Designing a nanobody against YtrA

The target is YtrA, a helix-turn-helix transcriptional repressor from Bacillota. The sequence used here may represent only one domain of the protein.

Target sequence: MLDFSELSLNTSEPVYAQINEFIKRQIFLGKVKKGEPLPSRREMATLLKINPNTAQRAFRALEDAGLVLTPKNTVSILYFDEELLLDIQREMTADIVAEFVKKLKENKLSLDEVMGLLQQEWEKGAKE

Starting nanobody: QVQLQESGGGLVQAGGSLRLSCAASGSISENNVTTWYRQAPGKQREWVATMTNDDLKIYASSVEGRFTLSRDNAKNTVYLQMNSLKPEDTAVYYCNLIQGDVEYWGQGTQVTVSS

Predicted starting complex, target first:
Amino acid sequence: MLDFSELSLNTSEPVYAQINEFIKRQIFLGKVKKGEPLPSRREMATLLKINPNTAQRAFRALEDAGLVLTPKNTVSILYFDEELLLDIQREMTADIVAEFVKKLKENKLSLDEVMGLLQQEWEKGAKE
Amino acid sequence: QVQLQESGGGLVQAGGSLRLSCAASGSISENNVTTWYRQAPGKQREWVATMTNDDLKIYASSVEGRFTLSRDNAKNTVYLQMNSLKPEDTAVYYCNLIQGDVEYWGQGTQVTVSS
Repeated sequence: MLDFSELSLNTSEPVYAQINEFIKRQIFLGKVKKGEPLPSRREMATLLKINPNTAQRAFRALEDAGLVLTPKNTVSILYFDEELLLDIQREMTADIVAEFVKKLKENKLSLDEVMGLLQQEWEKGAKE
Repeated sequence: QVQLQESGGGLVQAGGSLRLSCAASGSISENNVTTWYRQAPGKQREWVATMTNDDLKIYASSVEGRFTLSRDNAKNTVYLQMNSLKPEDTAVYYCNLIQGDVEYWGQGTQVTVSS
């Protein structure tokens, strides 16, 4: 189930984009499924301490991204096709790689050293 | 104010069927979303199925093809027909209704599927 208490909004990125990324991450982690309802716009605004217009903007962005379906005069429901799900998985996997690279650089590893280590680990798995 | 009453739970053999009802009373809007959840002992609540006010019906993959949503608008009741029941379907089933900004929960009904 969606739990916006896990989302801490920053001031450097648009609010609607942060909400969009949070929902994609919840889908990727399997914490929410297609068919689950979202909080209302008013409830989201209260939970995240944002104004109603910002919440409305966030819901429009979710609809435009194909992540939700909003039945007439009611709450939005998570509703996305398989192609979008695959795109989310690809995007979130790329984020994992980016974090991996960041940590390697913090440990002063060069690209050549990292590529060598990756090759060794990858070939272990390929023989199995 | 809305009140939800689930019914139709019970003990059934594997392969059997049950029909759950979620009867809503009070100030019911035509524009609502009804959702079924279930919770087995020691596990987190799991989404089962959602019915929108325009009759879109969406099911969790674990129950698709076995469970069917329907409703009777005159009685403000949503039904969950559960066929080909398995022991892993054993749980307390909760009805959830959202209309406007408000979410309502029923008390739950126990479903037990014996092997």

The site lies mostly in loops of the target: K33 to P37, S40, L69, P71 to V75, I77 and Y79, together with M1 and the helical residue E43. Numbering is sequential along each chain, so the nanobody's positions do not follow a standard antibody scheme.

All structures and outcomes here are computed predictions, not measurements. Each mutant is made from the best design so far and compared with it. At first that is the starting nanobody, which cannot be placed on the target with confidence.

1. T50Y puts a large aromatic side chain in the binder's CDR2, replacing a threonine whose contacts are unknown. Predicted binding is a step back from the starting design. The mutant has no reliable placement either, so contacts cannot explain the loss, and T50 stays.

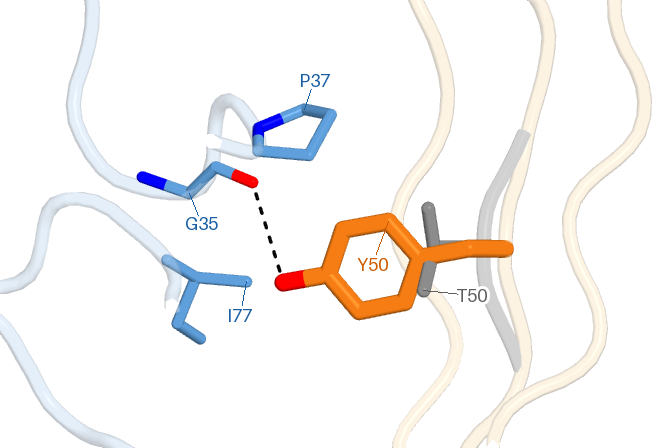
T50Y with target G35, P37 and I77, the old binder laid onto the new pose; the old side chain is gray, the new one orange and target residues blue. Throughout, dashed lines are the polar contacts of just the one model drawn; the text follows the consensus of the predictions, so the two can differ.

2. D54W exchanges a small acidic CDR2 residue, with no established partner, for bulky tryptophan. Modelled affinity is compromised. How the binder sits remains uncertain, leaving no way to tell whether the lost charge or the added bulk matters. The change is dropped.

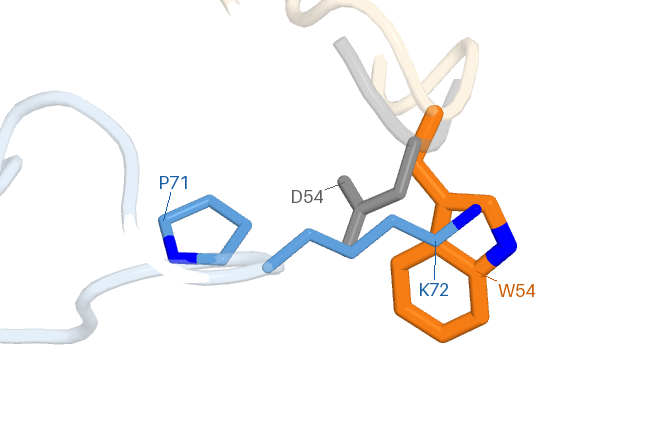
D54W with target residues P71 and K72.

3. N53M replaces a polar CDR2 asparagine, also without assignable contacts, with flexible, hydrophobic methionine. Once this change is made, the predicted interaction is undermined. No trustworthy arrangement of the complex emerges to suggest why, and the methionine is not kept.

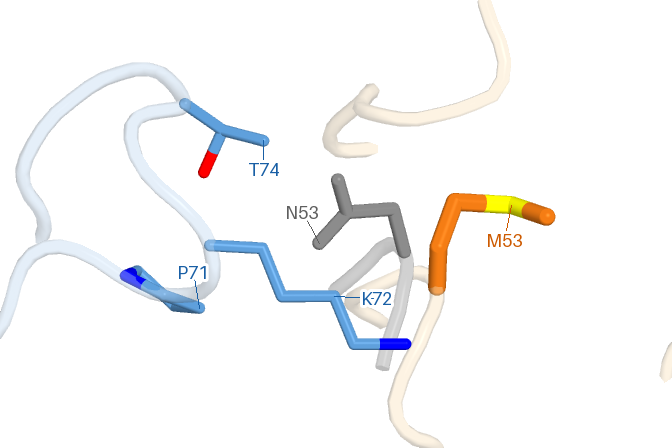
N53M with target residues P71, K72 and T74.

4. L56Y trades a CDR2 leucine, whose partners are unresolved, for an aromatic ring bearing a hydroxyl. With this change, affinity is expected to decrease. The binder's position is still too doubtful for a structural explanation, and L56 is retained.

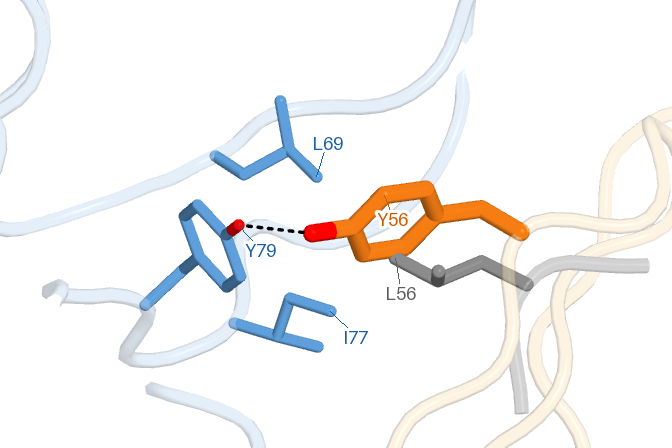
L56Y with target residues L69, I77 and Y79.

5. V33M lengthens a hydrophobic side chain in CDR1 and removes its branch. What the valine touches cannot be read from the starting model. The mutant is predicted to bind less well than the starting design. It too lacks a dependable placement, so the cause is open, and valine stays.

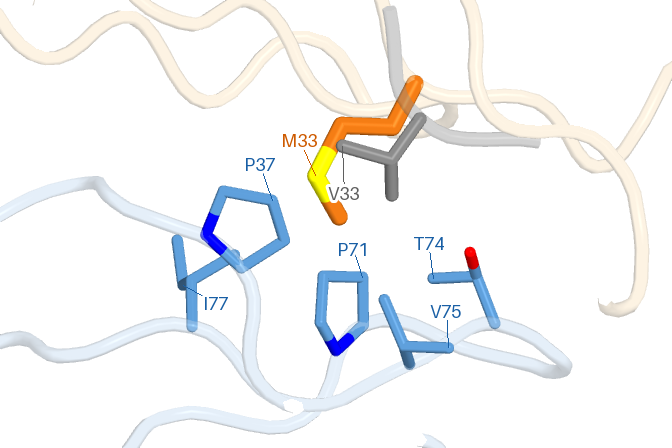
V33M with target residues P37, P71, T74, V75 and I77.

6. G100N adds an amide side chain to a CDR3 glycine with no known contacts. Computed affinity is reduced. Glycine permits backbone shapes that other residues adopt less easily, which might matter here, but there is no credible interface against which to check that idea. The starting design remains the best so far.

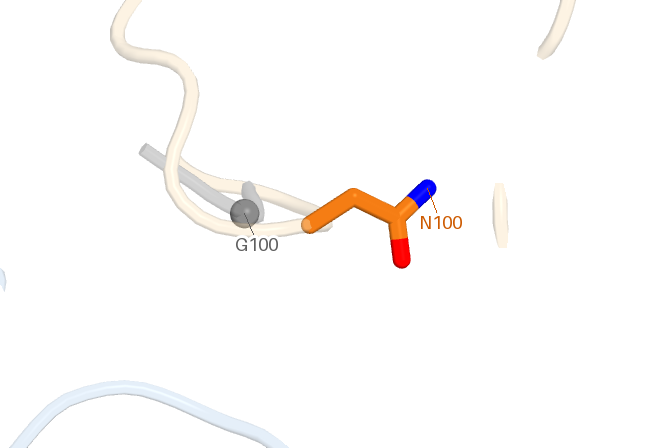
G100N, with no target residue close enough to be drawn.

7. N53P returns to the CDR2 asparagine, still without defined contacts, and substitutes proline. With proline in place, the predicted interaction is strengthened. The binder now has a definite position, with its P53 resting against target P71 and K72. Methionine does not help at this position, so hydrophobicity alone is an unlikely explanation. Proline's compact ring may fit better, or its restricted backbone may hold the loop in a useful shape. N53P is carried forward.

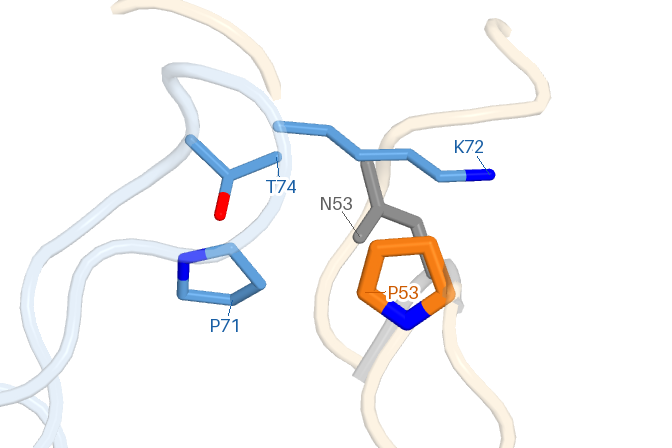
N53P with target residues P71, K72 and T74.

8. V33T swaps a methyl group for a hydroxyl on the CDR1 valine, which now lies against target V75 and I77. Affinity is expected to fall sharply, and the binder can no longer be placed reliably. Threonine has nearly the shape of valine, so the likely problem is a polar group facing a hydrophobic patch. Together with V33M, this suggests a need for a side chain both compact and nonpolar. V33 is kept.

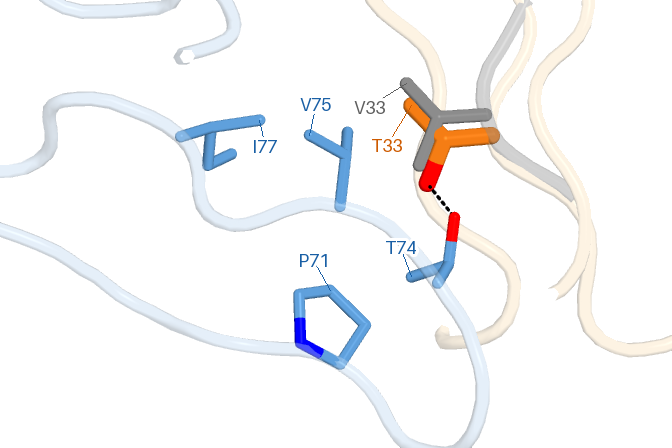
V33T with target residues P71, T74, V75 and I77.

9. I98F introduces an aromatic ring in CDR3, where isoleucine touches target P37 and V75. The prediction is an improvement on the best design so far. F98 meets the same residues, while binder V33 loses its contact with target I77. The gain is therefore not explained by new partners, though a broad ring may cover this nonpolar surface more fully. I98F joins N53P.

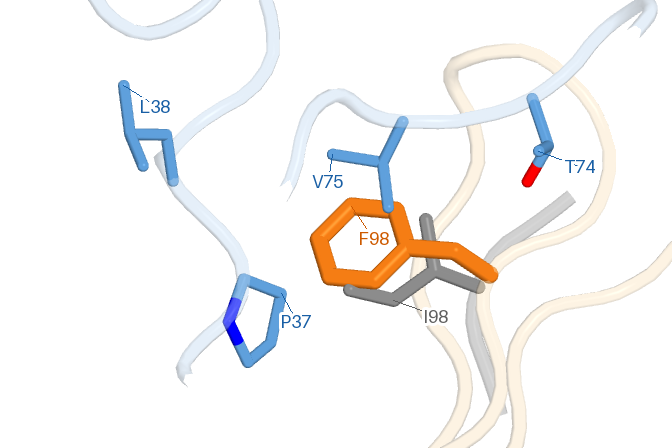
I98F with target residues P37, L38, T74 and V75.

10. I58F makes the same substitution in CDR2, where isoleucine sits against target G35 and Y79. Modelled affinity is improved. F58 keeps those partners and also reaches K34 and I77, plausibly because its flat ring spans the neighbouring target segments. Elsewhere, binder V33 gains contact with target P71, binder T35 meets target P37, and binder Y59 forms a backbone hydrogen bond to target K33. In exchange, binder L56, F98 and D101 lose touch with target Y79, P37 and S40, respectively. Some of the benefit may come from this wider resettling. I58F is carried forward.

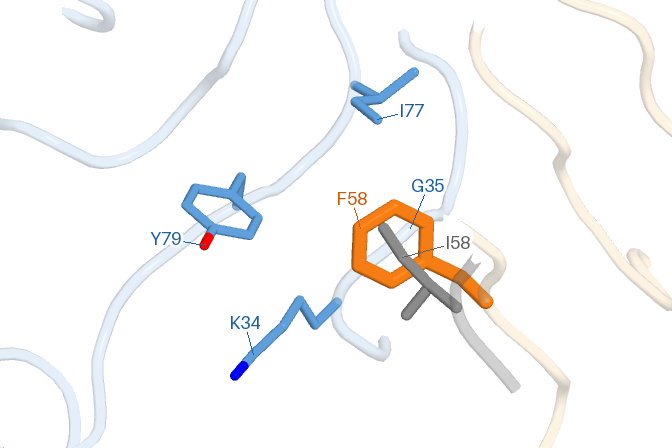
I58F with target residues K34, G35, I77 and Y79.

11. F58Y adds a hydroxyl to the ring that contacts target K34, G35, I77 and Y79. Once it is added, the computed interaction is weakened. Y58 holds on to K34, G35 and I77 but loses Y79. The hydroxyl may be awkward to accommodate, shifting the ring away from that partner. Being aromatic is apparently not sufficient here, and F58 stays.

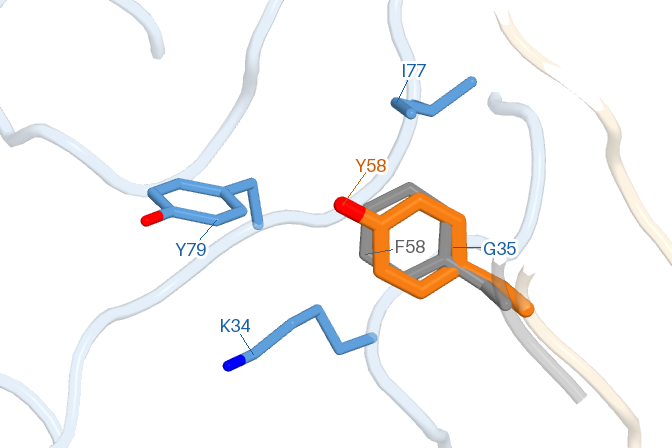
F58Y with target residues K34, G35, I77 and Y79.

12. Y59L replaces the next CDR2 residue, a tyrosine that makes a backbone hydrogen bond to target K33. Affinity is expected to stay about where it is. L59 makes the same bond, which is reasonable for an interaction that uses the main chain and needs no particular side chain. With no clear gain, the change is not kept.

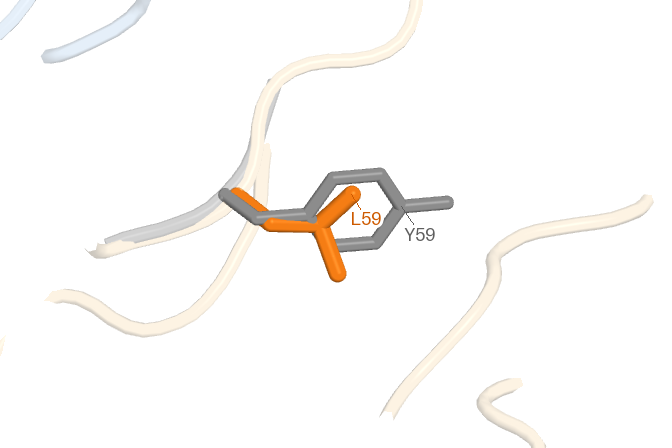
Y59L, with no target residue near enough to be shown.

13. E30I makes an acidic CDR1 position hydrophobic; the glutamate has no consistent contact with the target. Predicted binding is about level with the best design so far. I30 finds no lasting partner either. Binder N31 trades its packing against target K72 for a backbone hydrogen bond to it, and binder T50 gains contact with target I77, without evident net benefit. Position 30 probably lies outside the working interface, and E30 remains.

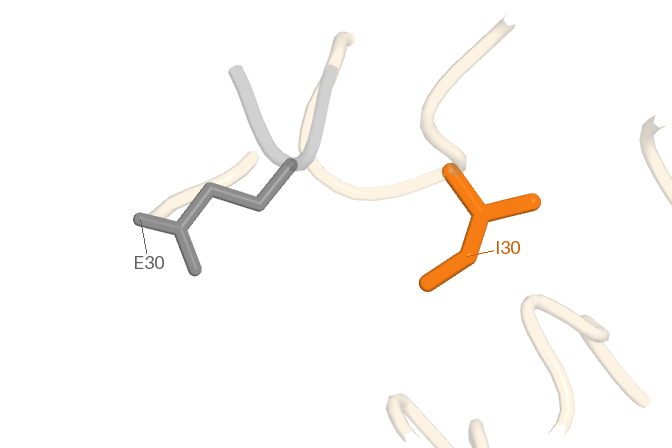
E30I, with the old binder laid onto the new pose and no target residue close enough to be drawn.

14. F98W enlarges the CDR3 ring, which at this stage rests on target S40 and V75. Modelled affinity is essentially unaltered. W98 retains these contacts and adds T74, while binder T35 loses target P37. The gain and loss may offset each other. The position seems to have room for a larger aromatic residue without profiting from it, so F98 is retained.

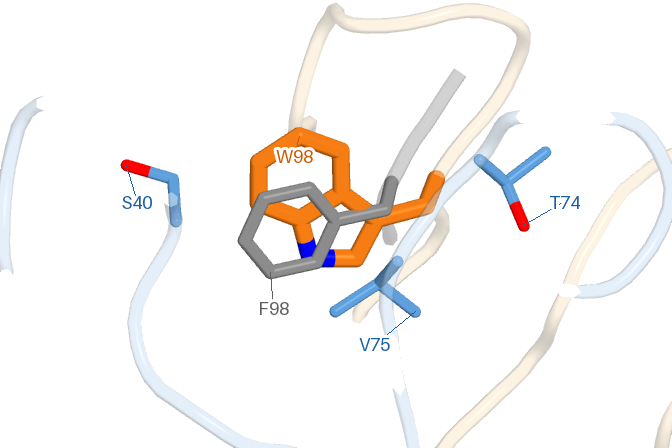
F98W with target residues S40, T74 and V75.

15. T35E puts a longer, negatively charged side chain in place of the CDR1 threonine that touches target P37. After this change, the predicted interaction is severely undermined, and the model no longer settles on a reliable complex. A plausible reason is that glutamate crowds a close contact and buries a charge beside proline, which cannot compensate for the water it sheds. T35 stays.

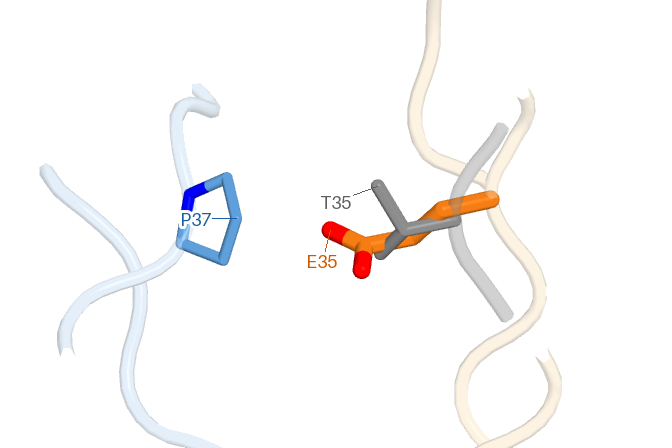
T35E with target residue P37.

16. F58L keeps position 58 hydrophobic but removes the ring lying against target K34, G35, I77 and Y79. Affinity is expected to decrease. L58 reaches only G35 and Y79, just as the original isoleucine does. Target K33 also loses its backbone hydrogen bond with binder Y59 and its salt bridge with binder E64. New contacts from binder R45 to target M1 and binder L56 to target Y79 do not make up the difference. Phenylalanine's flat shape and reach appear to matter, and the change is dropped.

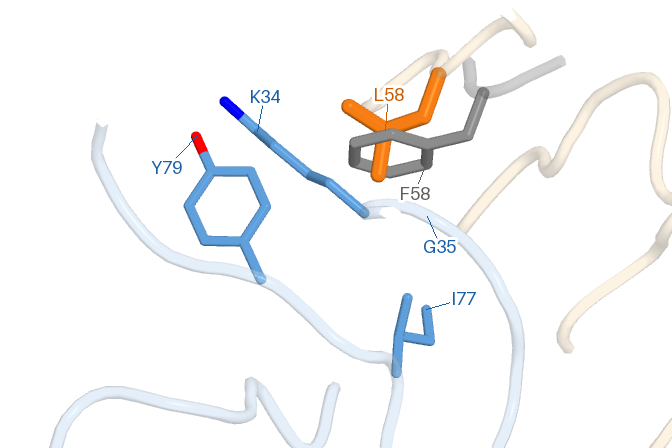
F58L with target residues K34, G35, I77 and Y79.

The best design overall is mutant 10, which carries N53P, I58F and I98F. It is predicted to bind far better than the starting nanobody, although confidence in its modelled interface is only moderate.

Final sequence: QVQLQESGGGLVQAGGSLRLSCAASGSISENNVTTWYRQAPGKQREWVATMTPDDLKFYASSVEGRFTLSRDNAKNTVYLQMNSLKPEDTAVYYCNLFQGDVEYWGQGTQVTVSS

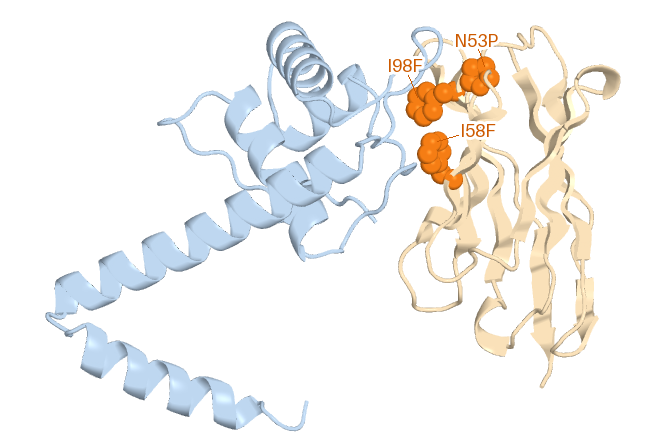
The whole final complex, with the target pale blue, the binder pale orange and the side chains changed by N53P, I58F and I98F as orange spheres.

For this target, the predictions favor closely fitted nonpolar side chains against the loops. Binder position 53 does best with proline, next to target P71 and K72. Position 58 prefers phenylalanine, which links target K34 and G35 with I77 and Y79 more completely than isoleucine, leucine or tyrosine. Position 98 favors an aromatic ring over target V75, with phenylalanine and tryptophan about equal. Smaller residues suit positions 33 and 35: valine against target P71 and V75, and threonine against target P37.

Other contacts surround these positions. Binder T50 hydrogen bonds to the backbone of target G35, while binder N31 and T52 touch target K72 and P71, respectively. Target K33 is held by hydrogen bonds with binder Y59 and S61 and a salt bridge with binder E64. In the binder's framework, W47 lies across target K33, G35, E36 and P37, and Y37 meets target M1. No mutant tests the framework contacts, or the possible repulsion between binder E103 and nearby target E43.

The predictions argue most strongly against polarity at binder position 33 and a long, charged side chain at 35. T50Y, D54W, N53M, L56Y, V33M and G100N, all of which enlarge a residue, are also disfavored, though they are tested only in the uncertainly placed starting design. The changes at 30 and 59 make little difference. The favored binder keeps positions 33 and 35 compact, has proline at 53, and places its added aromatic bulk at 58 and 98.